# Mutations in a minibinder against proteasome subunit beta

Target, proteasome subunit beta: MECLIGIQGPDFVLVASDSGSGRSIIRMKDGYELTPHAAANFTRRNLADALRSSSAYQVNLLLAGYDDTEGPELYYMDWLASLQKIPFAAHGYGSFFSLSILDRYYKPGLSREEATELLKKCIEEVQRRFLVRLPDFFVRIVDKDGVHDVSIPSKS

Starting binder: NFIVAVSNYGSEDDSEKAELILQIVEYFILVAGYGPDNKEAKKILKKARKRAKKLGMEDFLDKAVNQ

Here is the predicted structure of the unmutated complex.
């Protein structure tokens, strides 16, 4: 079972995924001009054609980046190729509980520490509701300086 | 710089399919940013084609990249 969580802050986007989810960091060289909006829309345009052609593969995707003008952006694309820019997202195992926590506690302007705590609340709620222990999450932040790994303490 | 994460609704081989989608998305982003002749974009496409062949998904890849 795969789990994705994305949280947009005022100057960053936090993306968390468990070991069962696919993830990639795409590092662009200096001097390129590609915004998160353009990247998301180009991806949707091209992938939608393949999905419409009777593909058996269904995918949900988070794309996070930092625009020099618009700041941090988080995009969600579902398996129907519907693209949305959103302040937070969750998909996969226990996503209804994660979204419930995000809906309740998310605020614009939350810090990286607050976003990390919010992520921990999501994980704890899923574990409590399903009476399971989830695997560790891989957590990354994209900001104006690039992509950074984040450590999540194993205990709150 | 971008983080891309993919999940799927799934069968037991979903992680291999997720990796193919990530390779395709990386290809799209590199092409959108640098153009279709970019060396890294060609490199990732070659890897994606290898994986698609392994998965029996070459038709999917071809439709996505119009090759």

All structures and binding effects described here were computed, and none was measured.

## S15Y

With S15Y introduced, the predicted verdict for binding was no change. Binder Ser15, in the first helix, had no stable contact, and tyrosine only grazed the target's Ser19–Ser21 loop. The starting binder remained the parent sequence.

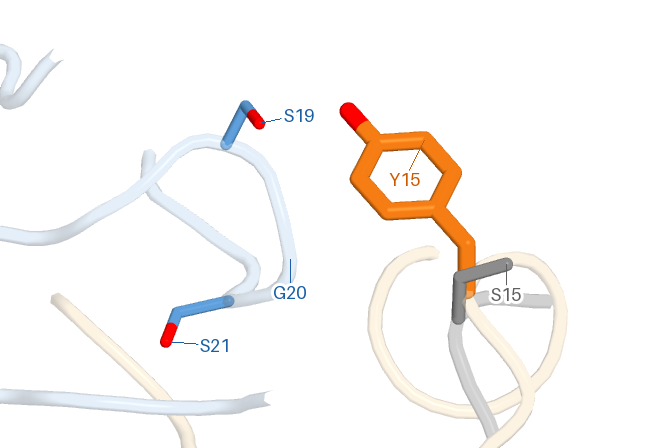
S15Y beside target Ser19, Gly20 and Ser21, with the old side chain gray, the new one orange and the target's residues blue. Each close-up shows one of several predicted models, with close polar atoms joined by dashes; some don't hold up in repeat predictions, and the text doesn't count them.

## M57Y

Once M57Y was made, the modelled binder was neither tighter nor weaker. The new ring in its third helix lay against the target's own Tyr57, as methionine had, and found no further partner.

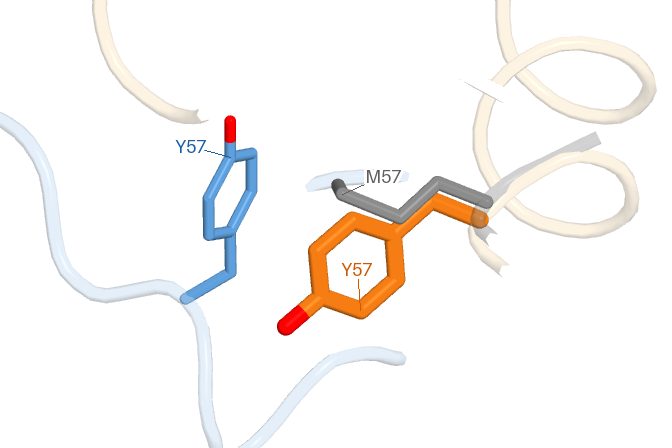
Binder mutation M57Y beside target Tyr57.

## A5M/I29T/A32L

The predicted effect of A5M/I29T/A32L was essentially null. On the binder's strand, Met5 extended to target Val15. In its first helix, Thr29 traded target Ala39 for Met28 and Leu34, and Leu32 added target Ala38. Binder Val4 and Val25 lost target Leu61, perhaps offsetting those gains.

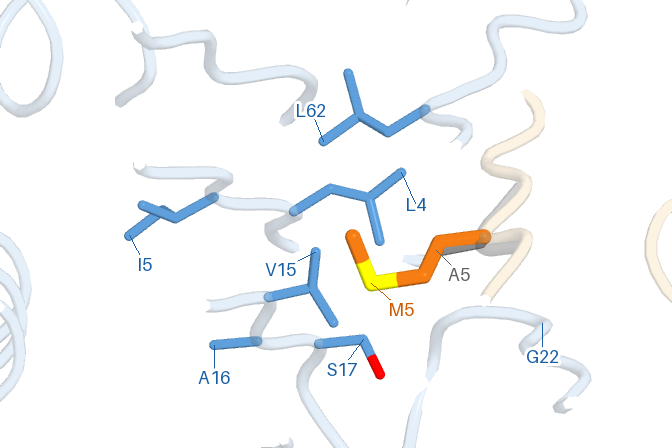
A5M among target residues including Leu4, Val15 and Leu62.

## K17H/I21F/K63R

For K17H/I21F/K63R, computed binding held steady. In the binder's helices, His17 kept target Tyr57, Phe21 left it for target Leu47, Val59 and Leu61, and Arg63 added a hydrogen bond to target Ser53. The contacts did not explain why this brought no benefit.

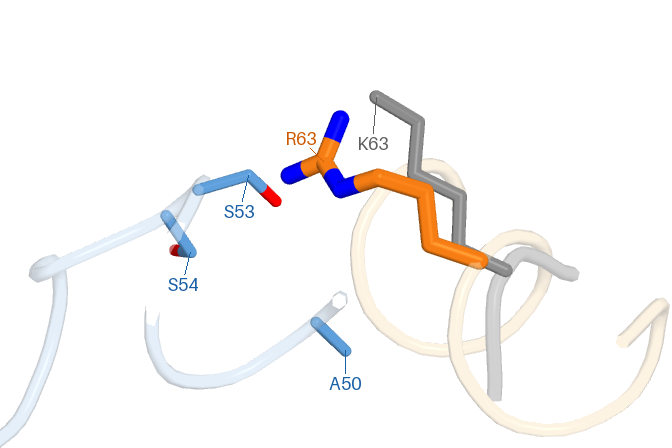
K63R with target Ala50, Ser53 and Ser54.

## F2W

When F2W was introduced, the prediction was for little change. On the binder's strand, Phe2 had paired with the backbone of target Ile26 and nestled among target Met28, Leu34, Pro36, Ala39 and Leu63. Tryptophan instead lay against target Arg27, Gly146 and Val147 and paired with target Tyr66, apparently a workable alternative for the larger ring.

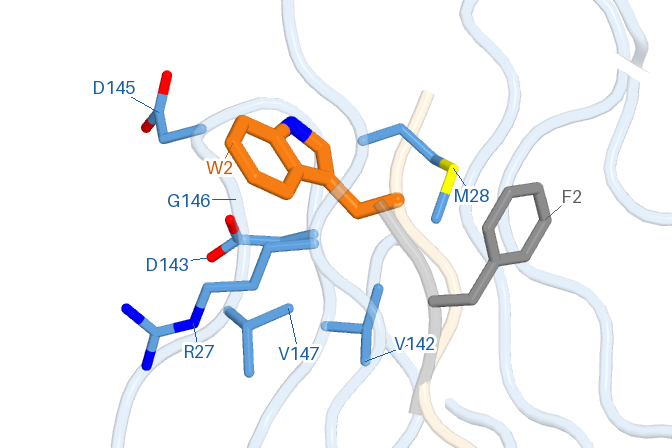
F2W with target residues including Arg27, Gly146 and Val147.

## S7E

S7E made the binder neither tighter nor weaker in the prediction. This strand position kept its backbone pairing with target Asn60, while its other hydrogen bond moved from target His91 to Asn60. The carboxylate also approached target Glu2, so repulsion may have cancelled any gain.

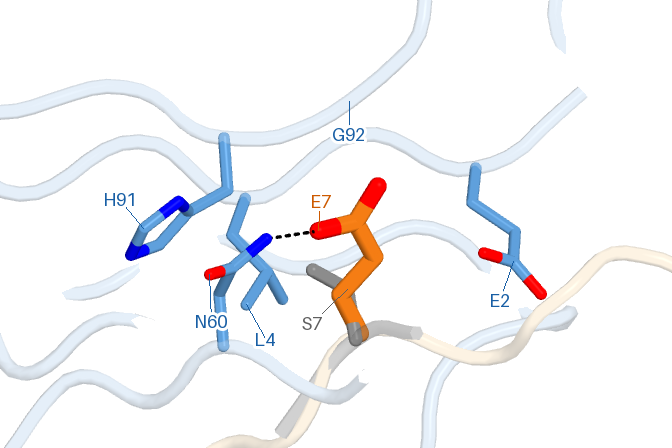
S7E with target Glu2, Leu4, Asn60, His91 and Gly92.

## S15Y/F28I

The computed effect of S15Y/F28I was favorable, and this design became the parent sequence. In the binder's first helix, Tyr15 rested on target Gly20, while Ile28 retained target Phe42, Asn46 and Leu47 but not Thr43. The backbone of binder Ala64 gained a hydrogen bond to target Asn46. Since S15Y alone had been neutral, F28I seemed to matter, either itself or together with the tyrosine. A smaller side chain may have let the binder settle against the target helix.

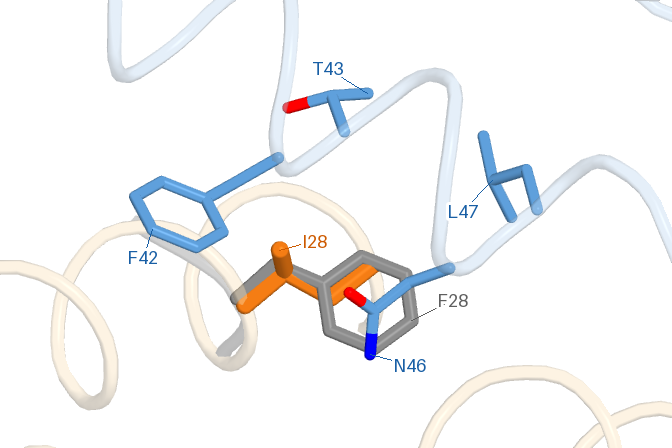
F28I against target Phe42, Thr43, Asn46 and Leu47.

## S7N/Y9E/G33A

For S7N/Y9E/G33A, predicted binding was higher, and all three were carried forward. In the parent sequence, strand residues Ser7 and Tyr9 had only brushed the target. Now Asn7 paired with the backbone of target Asn60 and hydrogen-bonded to target His91, and Glu9 paired with target Gln58 despite the nearby charge of target Glu2. Binder Ala33, in the first helix, met target Leu34. Longer strand pairing was a plausible cause, though no mutation was isolated.

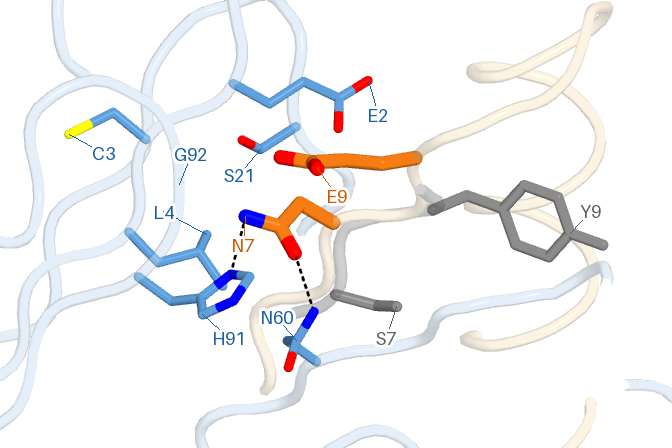
S7N and Y9E near target Glu2, Leu4, Asn60 and His91, with the old binder laid onto the new pose.

## F2E

With F2E introduced, the predicted verdict was severe impairment. Binder Phe2 had occupied a largely nonpolar patch around target Ile26, Met28, Leu34 and Pro36, whereas glutamate lay only against target Arg27. The pose shifted, and binder Ile3 lost its backbone pairing with target Ala64 to binder Val4. The cost of burying a charge probably displaced the strand.

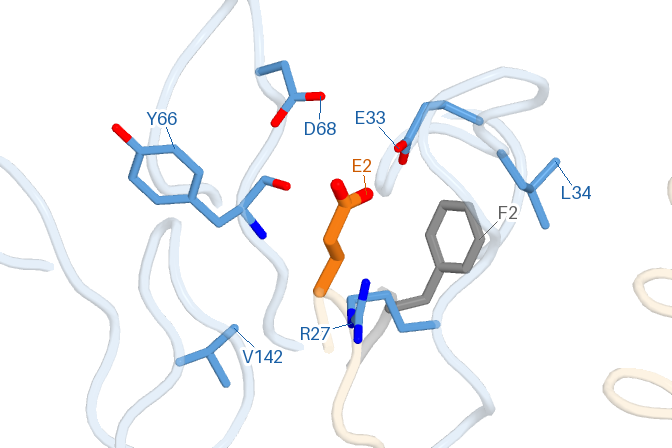
F2E near target Arg27, Glu33 and Leu34, with the old binder superposed on the new pose.

## F60Y/K63L/A64Q

Once F60Y/K63L/A64Q entered the third helix, the modelled binder became weaker. Its Tyr60 lost target Leu51, and its Leu63 lost target Ser53 and scarcely reached Ala50. Binder Gln64 touched target Leu47 but gave up the backbone hydrogen bond to target Asn46. Any of these losses could have contributed, and the mutations were dropped.

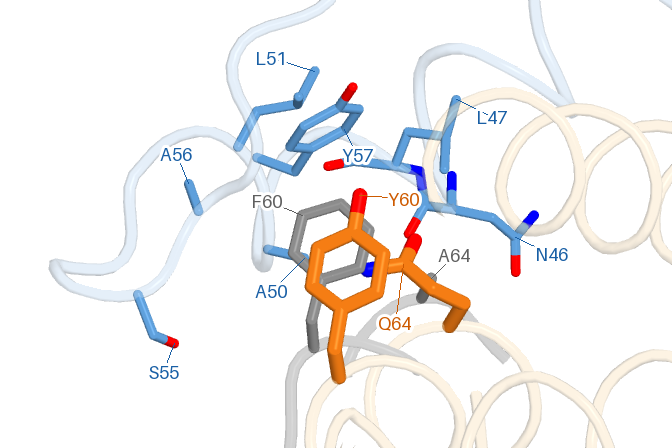
F60Y and A64Q with target residues including Asn46, Leu47, Ala50, Leu51 and Tyr57.

## Q67M

The expected effect of Q67M on binding was negligible. The binder's terminal glutamine had leaned on target Asn46, while methionine found no lasting partner, suggesting that this contact contributed little.

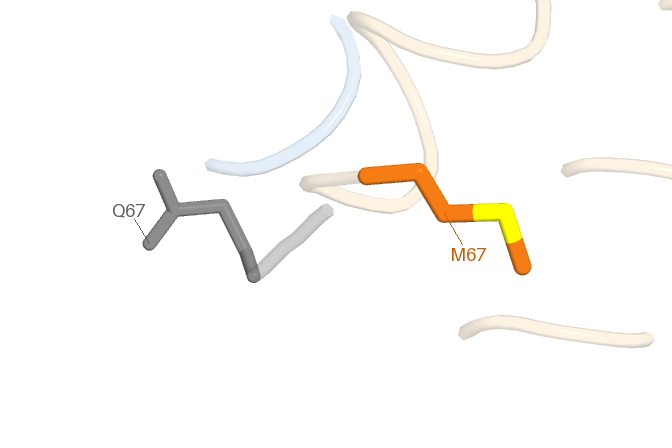
Q67M with the old binder overlaid on the new pose and no target residue near enough to draw.

## I28T

For I28T, predicted binding stayed level. Binder Thr28 kept target Phe42, lost Thr43 and hydrogen-bonded to target Asn46, while binder Ala64 lost its bond to that residue. The exchange appeared roughly even, and the parent sequence kept isoleucine.

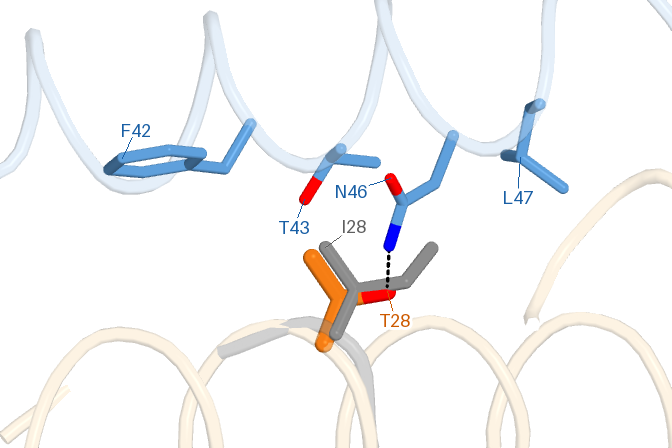
I28T against target Phe42, Thr43, Asn46 and Leu47.

## N8V

When N8V was introduced, the computed verdict was improvement, and it joined the parent sequence. Binder Asn8 had made a backbone hydrogen bond to target Glu2, whereas valine merely skimmed target Glu2 and Tyr57–Val59, so local contacts did not explain the gain. Valine's preference for strands may have helped, as may new packing of binder Tyr15 on target Ser21 and binder Phe60 on target Leu47.

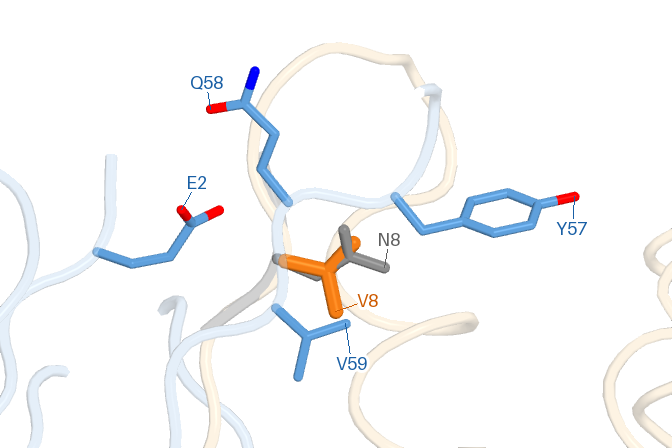
N8V with target Glu2, Tyr57, Gln58 and Val59.

## N1L/I29F

N1L/I29F gave a much weaker binder in the prediction. At the binder's N-terminus, Leu1 gave up a hydrogen bond to the backbone of target Met28 and lay against target Arg27, Gly146 and Val147. In the first helix, Phe29 reached target Leu63 but lost Ile26 and Leu34. The missing bond, crowding by the ring, or both could have been responsible.

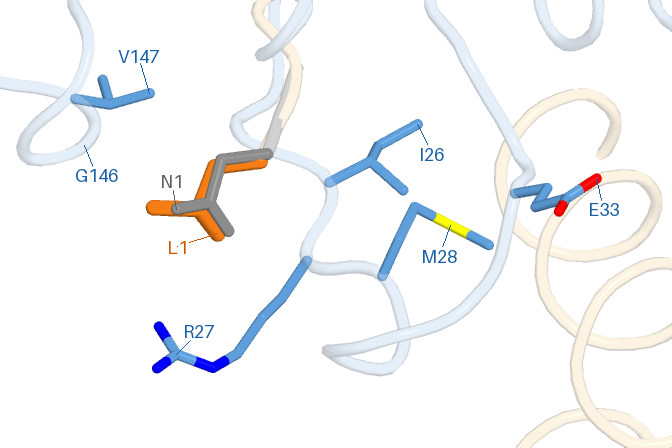
N1L with target residues including Arg27, Met28, Gly146 and Val147.

## F2M/I3W

The modelled effect of F2M/I3W was neutral. Binder Met2 lost target Met28 and Leu34 but reached Leu63, while binder Trp3 kept target Val15 and Val147 and exchanged Arg140–Val142 for Leu62 and Ala64. Both positions stayed hydrophobic and kept their backbone pairing, which may explain the tolerance.

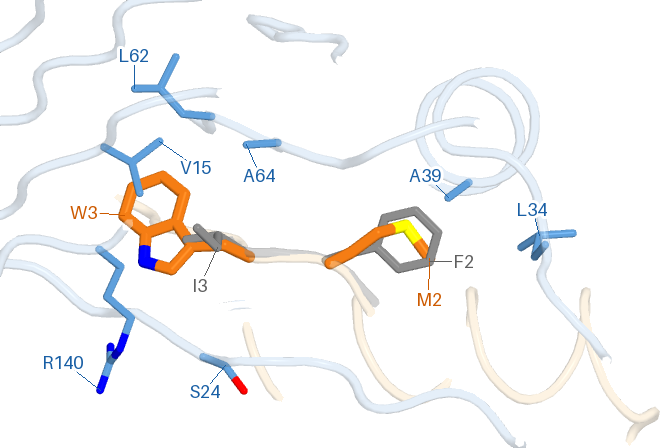
F2M and I3W with target residues including Val15, Ala39, Leu62 and Ala64.

## F2V

For F2V, computed binding rose, and the mutation entered the parent sequence. Binder Val2 still paired with target Ile26 and touched Ile26 and Met28, giving up target Leu34–Pro36 and Ala39 for Leu63. Binder Gln67 gained a hydrogen bond to the backbone of target Asn46. A compact, β-branched hydrophobe probably suited this strand position better than a bulky one.

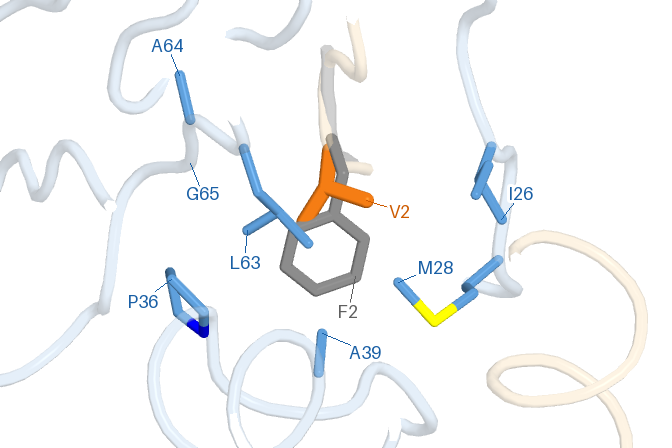
F2V among target residues including Ile26, Met28 and Leu63.

## E9R/A32L/K63H

With E9R/A32L/K63H introduced, the prediction was a large impairment. Yet binder Arg9 replaced a like-charge approach to target Glu2 with a salt bridge, binder Leu32 added target Leu34 and Ala38, and binder His63 kept target Ala50 and Ser53. The trouble may have lain at the strand's start, where binder Val2 lost its packing against target Ile26 and Met28, and binder Asn1 its bond to target Glu33. No single mutation could be blamed.

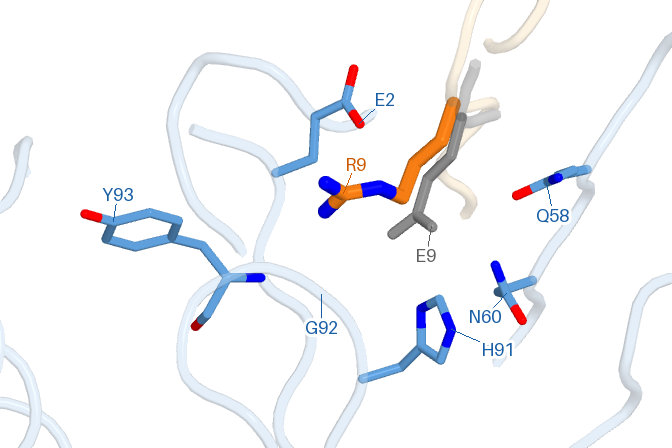
E9R with target residues including Glu2, Gln58 and His91.

## V4Y/Q67L

Once V4Y/Q67L was made, the modelled binder became far weaker. On its strand, Val4 had paired with target Ser24 and fitted against target Ile26, Leu61 and Leu63, whereas tyrosine made only glancing contacts. Binder Leu67 lost target Asn46, and binder Asn1 lost its contacts too. The earlier tolerance of Q67M pointed toward tyrosine's bulk as the cause, without proving it.

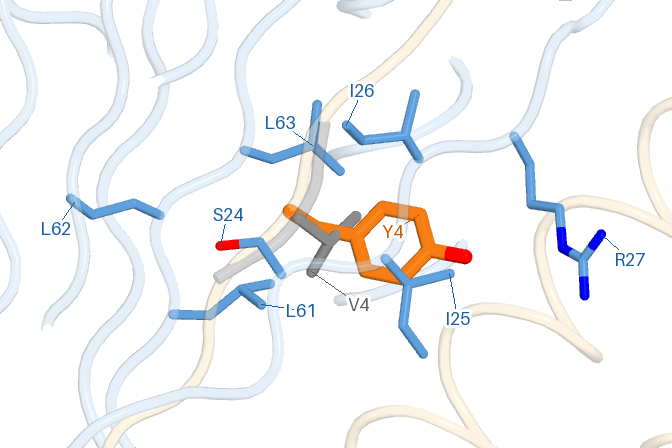
V4Y with target residues including Ser24, Ile26, Leu61 and Leu63.

## The final design

The best design carried F2V/S7N/N8V/Y9E/S15Y/F28I/G33A. It was predicted to bind far better than the starting binder, with a confidently modelled interface.

Final binder: NVIVAVNVEGSEDDYEKAELILQIVEYIILVAAYGPDNKEAKKILKKARKRAKKLGMEDFLDKAVNQ

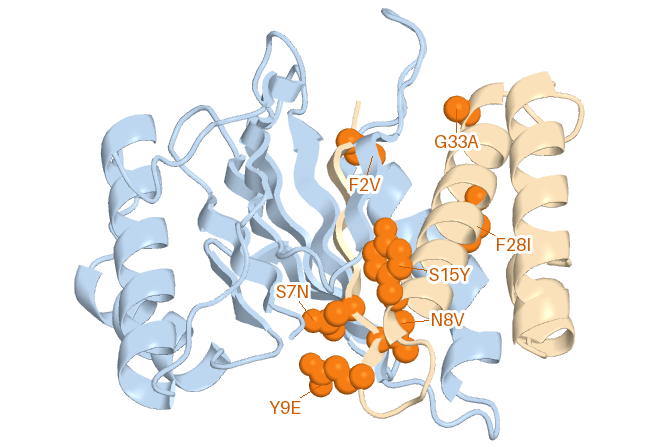
The final complex, with the target pale blue, the binder pale orange and the side chains that differ from the start as orange spheres.

## What this target wants from a binder

The predictions favored a binder strand paired along both edges, with positions 2, 4 and 6 bonding to target Ile26, Ser24 and Gly22, and positions 3, 5, 7 and 9 to target Ala64, Leu62, Asn60 and Gln58. Binder position 2 called for a hydrophobe, with valine doing best. Valine also helped at 8 and fitted at 4, position 3 accepted isoleucine or (alongside Met2) tryptophan, and Asn7 and Glu9 were favored as a group with Ala33.

The binder's helices covered the target helix from Ala39 to Leu51. There the predictions favored a modest β-branched residue at binder position 28, isoleucine or threonine in the presence of Tyr15, and the best design retained Ile29, Phe60, Lys63 and Ala64.

The clearest thing to avoid was glutamate at binder position 2. Aromatic rings at 4 or 29 and the combined changes at 60, 63 and 64 were also disfavored, though none was tested singly. Every large predicted loss disturbed the binder's first few residues, and even a design with a new salt bridge to target Glu2 fared poorly when that end loosened.